Biochemist: The target is an ABC transporter ATPase from Aureivirga, possibly just one domain of it. Its sequence is MIVNFDQLEETSKVYIYPSKAKLFPETIEKIKEKAQEFLTDFSENECAFDIKYNRILIIAIDDETPLTVSDLDKLSMFILDLEKEFETSLLDKMNICFKQGQYLQMKEVKEFKELIKKKSVSKKTILLDNFVNSKYELDNFWEVPAEESWISHFFK

Our starting design is a 68-residue minibinder: GPSSGRRLSPAERERRREEYFRRPENHTFIERIILDLLQRLANSNSPIIRAYLRRKIYEALPVQYEDN

In silico complex, binder last:
């Protein structure tokens, strides 16, 4: 059952799908339409979705009754179908996601380290921790300065 | 009512905050990716999803040893 994102409890599970490819506005609207259709009938659990920074699909699902393995496989298949249709990767979190001004950037580790050398990013750069897994963590820890993150050791 | 079910207590919030920051403090970015993929693999019975996840783990392993 689809609900507004803000209606979900902080214990809700969160699934973050950063798109490796940039998403055009038309593609974003199609993804929203498909997510709406999928989540409406997906489960009796309350579900919500959002697309942040025109790049990151976030699905949140109430966890009062945990999803089954079969339910999780349905979600993963939905995501793989999106990857195929829109020619992107959504399950691959190999890129570091960070904010540069008002824009989201995604770079491989080697490329991010080159940006450090060029001083294009710094220990104050805001990263996205796409491994948060609850609404509480999403609301509080998703955006984090690099010096307080899992890659803080990249900065001497 | 919905208010009690929609918000964590202060004690629960503090526990989740401590748990979040006690998460692998020394884990590299790539180790976090591999752990996430392994968790997803443990929660899948689909041959298609499992094959995809195994491929992603295999792709991440060389990066793990290149630059932690």

Where does it sit?

Structural biologist: Across a broad site of helices and loops. The binder's opening loop and first helix lie by target E10, Y136 and F141, its second helix covers M94, F131 and W150, and the following loop and third helix run from D73 toward D92. These structures and all the binding changes are computational predictions, not observations.

Biochemist: What happens with the binder mutations R13Q+S44V+I49F?

Structural biologist: R13 forms a salt bridge with target E10 and contacts Y136, S44 hydrogen-bonds to D73, and I49 rests on S76, M77 and L80. This variant is predicted to impair binding severely, and no reliable pose emerges. Valine cannot supply serine's hydroxyl, and phenylalanine may be too bulky, but the effects can't be separated here.

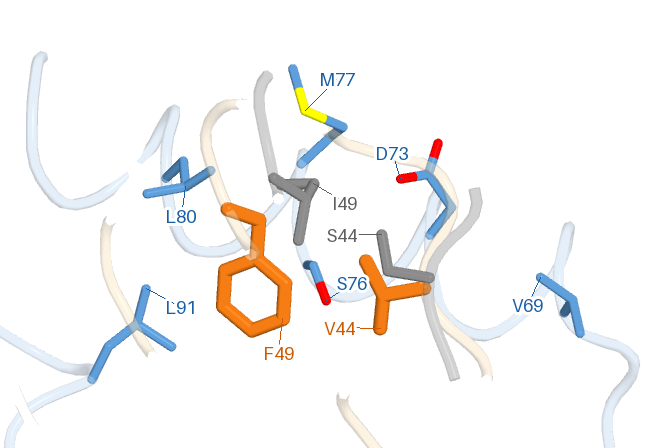
Binder I49F and S44V near target D73, S76, M77 and L80, with old side chains gray, new ones orange and target residues blue. These views use one predicted model apiece and draw its polar contacts as dashes; some don't hold up in repeat predictions, and the text doesn't count them.

Biochemist: And R17T+I33V+E66V?

Structural biologist: R17 lies against target F141, I33 against K93, M94 and F131, and E66 pairs with K110. The modelled interface improves, making this the current lead. T17 keeps F141 and adds a hydrogen bond to Y136, V33 retains M94, and V66 touches K110 without the salt bridge. Binder I30 also reaches target V109. Smaller side chains may let the helices settle better, though no single mutation can take the credit.

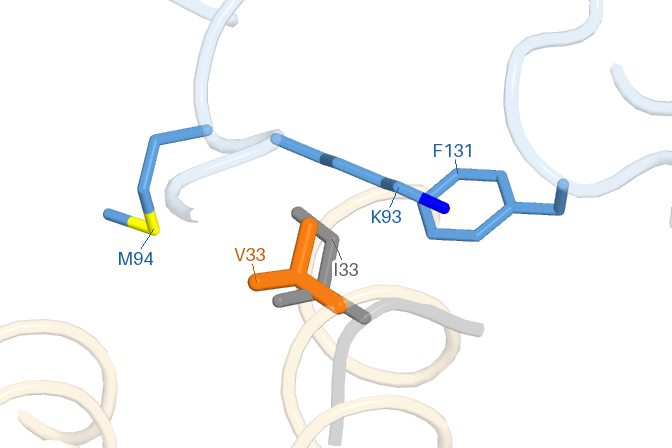
Binder I33V beside target K93, M94 and F131.

Biochemist: What does K56Y do to that lead?

Structural biologist: K56, in the third helix, makes a salt bridge with target D92. The change is strongly disfavored by the calculation, which finds no dependable placement. A neutral, rigid ring probably suits this acidic spot less than a flexible, positive side chain.

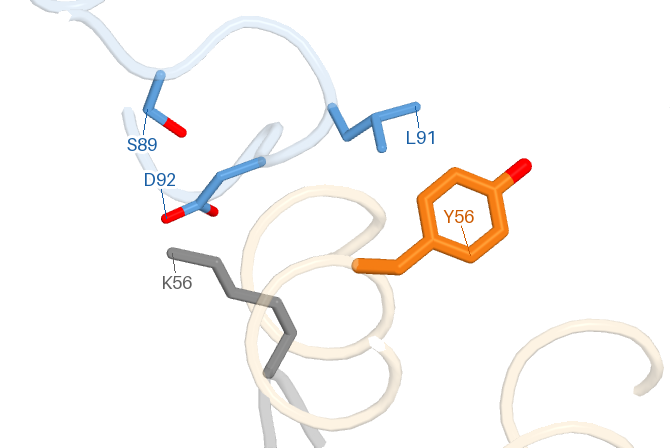
Binder K56Y laid onto the earlier pose, near target S89, L91 and D92.

Biochemist: How about D36N+N43M+E59A?

Structural biologist: D36 pairs with target K93 and lies on F131, N43 grazes V69, L72 and D73, and E59 sits near the similarly charged D92. The modelled interaction gets much weaker, leaving the pose uncertain. Losing the charge opposite K93 could outweigh any relief of repulsion at D92, but the three mutations are confounded.

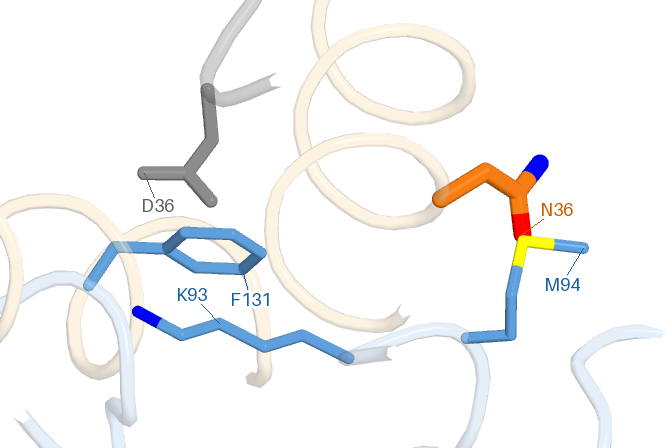
Binder D36N laid onto the earlier pose, near target K93, M94 and F131.

Biochemist: What comes of R6D+R23F+N45R?

Structural biologist: In the current lead, R6 touches target T11, R23 forms a salt bridge with E137, and N45 meets V69 and makes a backbone hydrogen bond with D73. The combination is computed to be unfavorable. R45 preserves those contacts, but D6 and F23 find no lasting partners. The pose shifts, and binder R13 lets go of target E10 and Y136. Removing positive charge beside these acidic patches is a plausible cause.

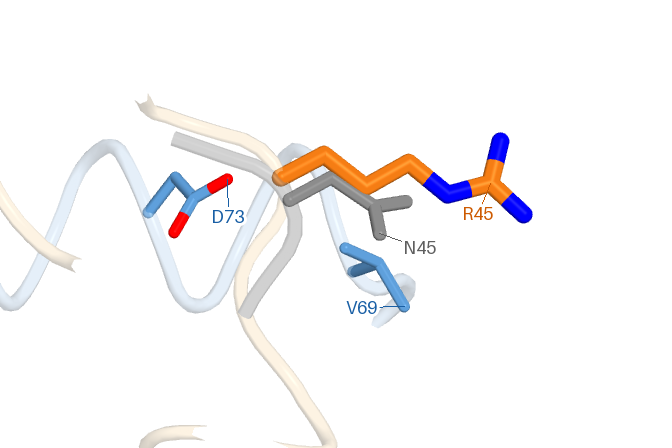
Binder N45R beside target V69 and D73.

Biochemist: Take F29M+I30M+V33I, in the second helix.

Structural biologist: F29 nestles among target M94, N95, I96, V109, F131 and W150. I30 touches M94 and V109, and V33 touches M94. The modelled interface deteriorates sharply, with no trustworthy pose. Since I33 merely restores the starting residue, I suspect the flexible methionines fill this hydrophobic patch poorly, though that is untested.

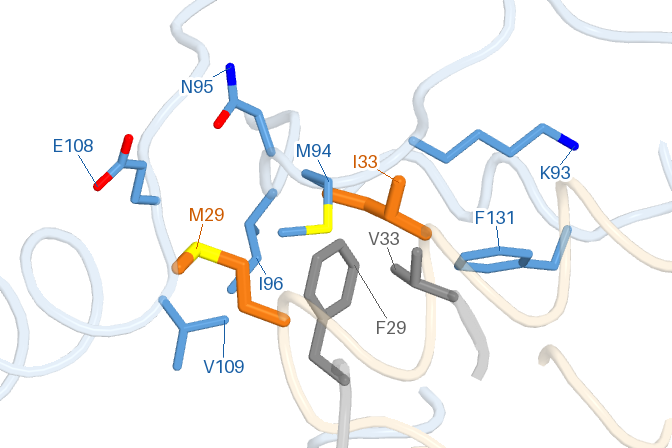
Binder F29M and V33I laid onto the earlier pose, near target M94, I96, V109 and F131.

Biochemist: And R16F+D36S+Y52F?

Structural biologist: R16 leans on target Y136, D36 engages K93 and F131, and Y52 covers L80 and L91 while hydrogen-bonding to E83. Together these are predicted to impair binding greatly, and the binder has no convincing placement. Both the carboxylate at 36 and the hydroxyl at 52 disappear, and either might matter, as might the new ring at 16.

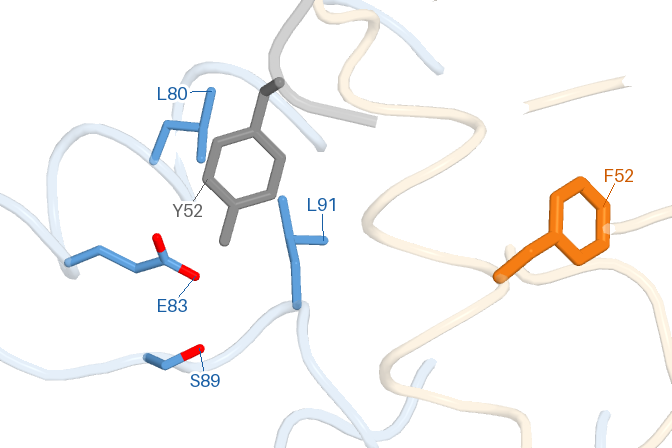
Binder Y52F laid onto the earlier pose, near target L80, E83 and L91.

Biochemist: What about D36N alone?

Structural biologist: That changes the charge facing target K93 while keeping nearly the same shape against F131. It is computed to be highly unfavorable, again without a reliable pose. The negative charge therefore seems important, and its loss could account for both earlier variants that altered D36.

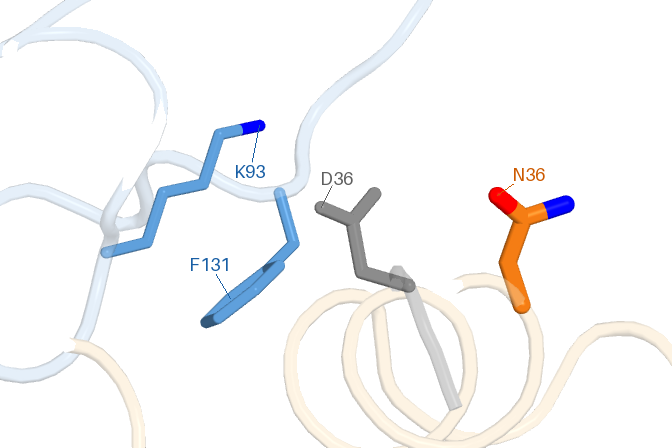
Binder D36N laid onto the earlier pose, beside target K93 and F131.

Biochemist: How does R16I fare?

Structural biologist: R16 contributes packing against target Y136. Predicted binding is essentially unchanged, so the current lead stays. I16 has no persistent contact, and hydrogen bonds from binder R13 to target Y136 and binder R40 to target L91 drop out. Apparently the interface can spare these.

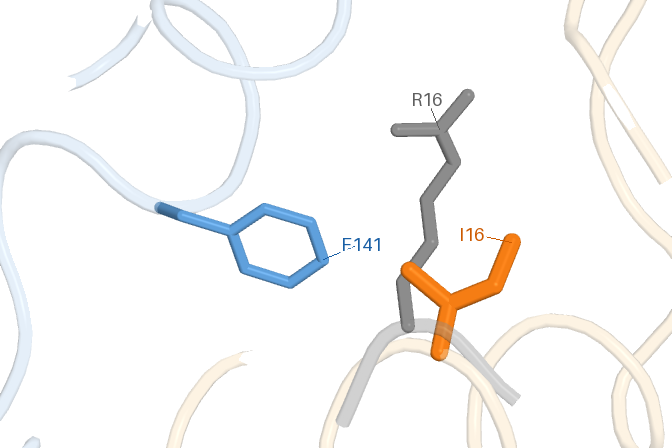
Binder R16I near target F141, with the old binder laid onto the new pose.

Biochemist: And P24V?

Structural biologist: P24, in the first helix, has no stable contact with the target. The modelled interaction gets stronger, and this becomes the current lead. V24 packs against target W150, while binder R6 gains a salt bridge with E9 and binder L8 a backbone hydrogen bond with E10. Valine probably helps by covering the tryptophan, and replacing proline may also let the backbone adjust.

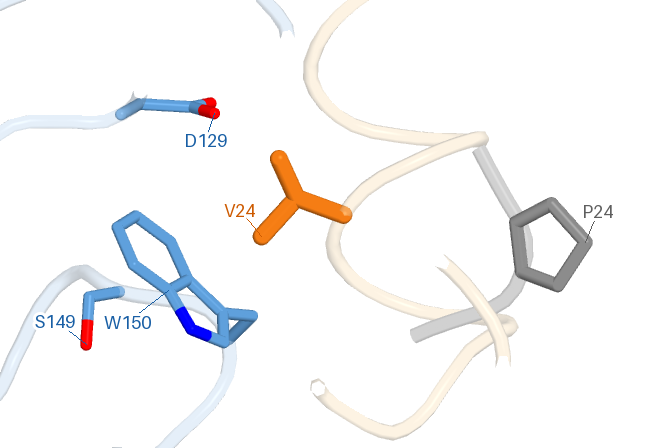
Binder P24V near target D129, S149 and W150, with the old binder laid onto the new pose.

Biochemist: What does R13Q do by itself?

Structural biologist: R13 pairs with target E10, and both packs against Y136 and makes a backbone hydrogen bond with it. The calculation neither favors nor disfavors the change, and it isn't kept. Q13 loses the salt bridge but holds Y136, so positive charge seems optional here. That points to S44V or I49F in the first variant, although the background differs.

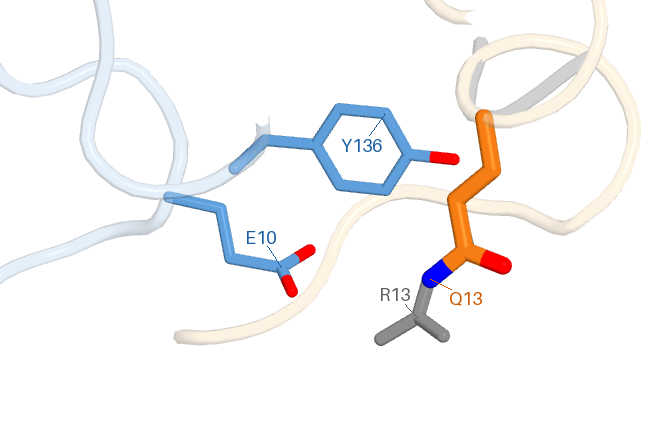
Binder R13Q beside target E10 and Y136.

Biochemist: How about G5H+F29T+V33F?

Structural biologist: G5 makes a backbone hydrogen bond with target Q7, F29 fills the patch between M94 and W150, and V33 touches M94 and F131. The modelled interface comes out about level, leaving the lead in place. H5 only brushes target E9. T29 keeps M94 and V109 and hydrogen-bonds to W150, while F33 spreads over L91 through M94 and F131. Binder D36 regains its salt bridge to K93, absent in the current lead, but binder R6 and K56 lose theirs. The ring at 33 may compensate for the one removed at 29.

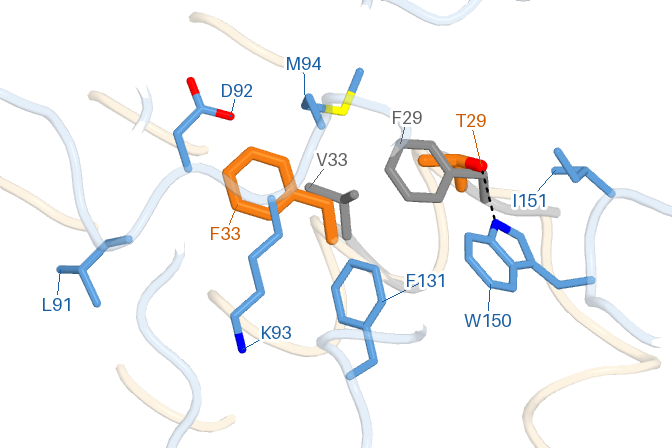
Binder F29T and V33F near target K93, M94, F131 and W150.

Biochemist: And F21Y?

Structural biologist: F21 packs against target F141. No appreciable change in binding is predicted, and the lead keeps phenylalanine. Y21 makes the same contact, suggesting that the added hydroxyl neither helps nor intrudes.

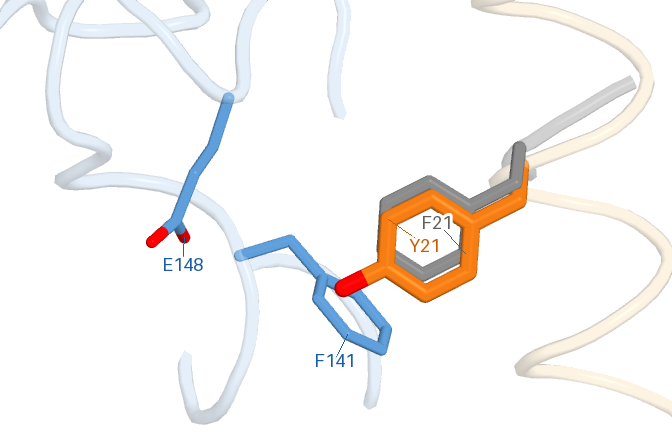
Binder F21Y near target F141 and E148.

Biochemist: What happens with R13E?

Structural biologist: This reverses the charge of the residue that contacts target E10 and Y136. The calculation disfavors it heavily. E13 holds neither partner, binder L8 loses its hydrogen bond to E10, and binder Y20 stops packing on D129 and E137. Since neutral glutamine is tolerated, repulsion from E10 is a likelier explanation than the missing salt bridge.

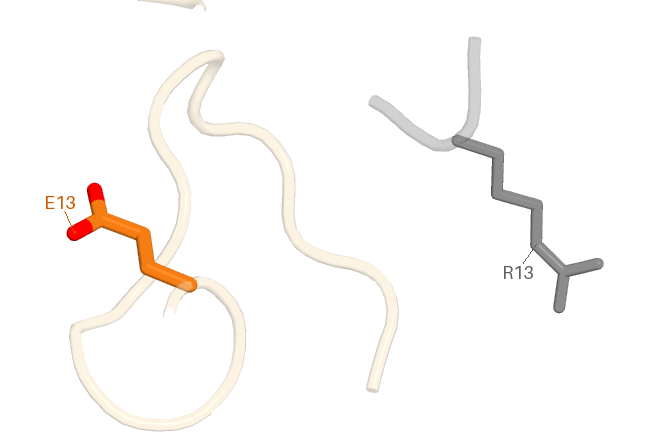
Binder R13E with the old binder laid onto the new pose, and no target residue near enough to draw.

Biochemist: How does I49V compare?

Structural biologist: I49 rests on target S76, M77 and L80. The modelled interaction stays about as strong, so the lead is unchanged. V49 keeps S76 and M77 but no longer reaches L80. Binder Y52 adds packing against E83, and binder R6 loses its salt bridge. A slightly smaller branched side chain seems sufficient.

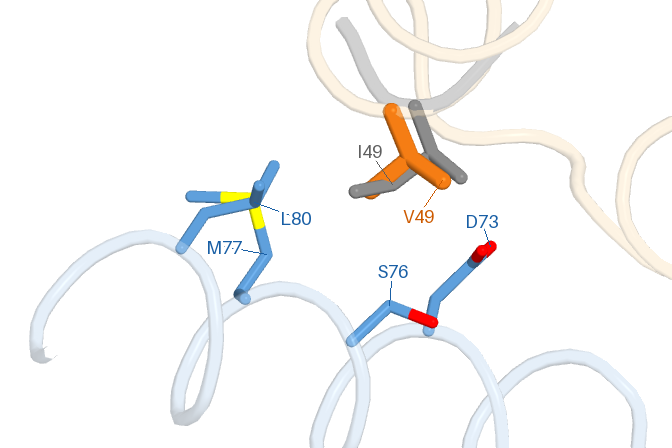
Binder I49V near target S76, M77 and L80.

Biochemist: What about A11E+N43E+K56R?

Structural biologist: A11 has no regular partner, N43 skims target V69, L72 and D73, and K56 pairs with D92. The set is computed to be roughly neutral and isn't carried forward. E11 stays uninvolved, E43 packs on L72, and R56 touches D92 without a salt bridge. Unlike tyrosine, arginine preserves positive charge and flexibility there, which may explain the tolerance.

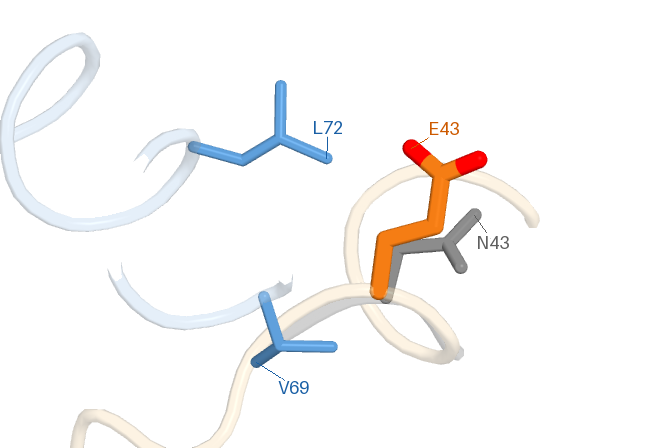
Binder N43E beside target V69 and L72.

Biochemist: And R6K?

Structural biologist: R6 forms a salt bridge with target E9 and a backbone hydrogen bond with E10. Predicted binding hardly moves, so arginine stays. K6 only grazes those residues, and binder N43 picks up target L72. The precise contacts of position 6 appear dispensable.

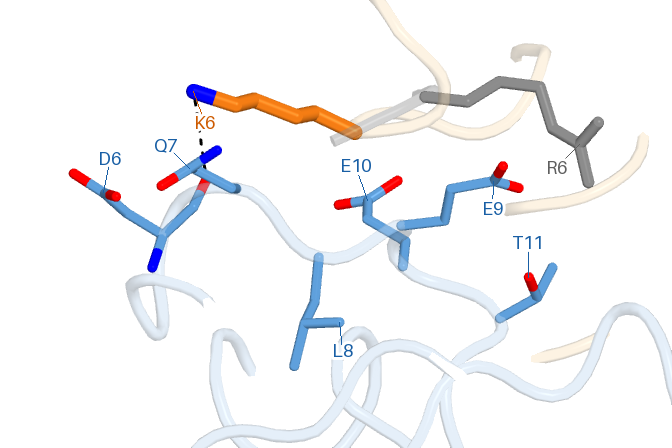
Binder R6K beside target D6, Q7, E9 and E10.

Biochemist: Which design comes out best overall?

Structural biologist: The one carrying R17T+P24V+I33V+E66V. It has a confidently modelled interface and is predicted to bind far better than the start: GPSSGRRLSPAERERRTEEYFRRVENHTFIERVILDLLQRLANSNSPIIRAYLRRKIYEALPVQYVDN

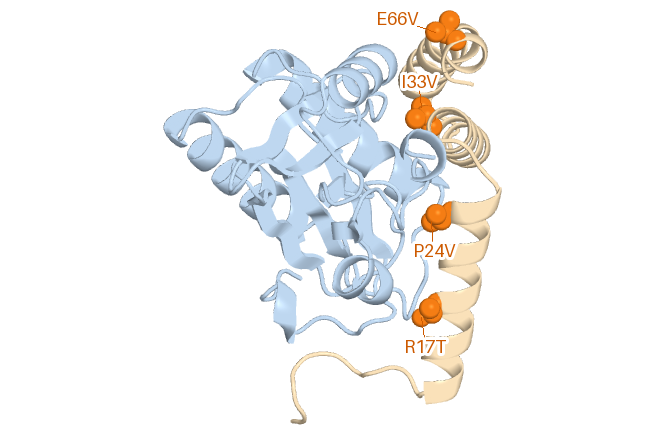
The whole final complex, with the target pale blue, the binder pale orange and side chains that differ from the start as orange spheres.

Biochemist: So what does this target want from a binder?

Structural biologist: The predictions favor a hydrophobic center, with binder F29, I30 and V33 covering the target patch around M94, V109 and F131, and V24 on W150. The aromatic ring can apparently move from 29 to 33, whereas the variant with methionines at 29 and 30 fares badly. On one flank they support aromatics at 20 and 21 against target F141, with T17 hydrogen-bonding to Y136. On the other, they support isoleucine or valine at 49 against M77, and keeping S44 by D73 and Y52 over L80 and L91, although those two change only in combinations.

For charge, they favor aspartate at binder 36 near target K93, even though that salt bridge comes and goes, and a positive residue at 56 facing D92. Binder R23 and R32 complement target E137 and D129, while position 13 accepts arginine or glutamine. The clearest changes to avoid, by these predictions, are neutralizing D36, putting tyrosine at 56, and placing an acid at 13 opposite target E10.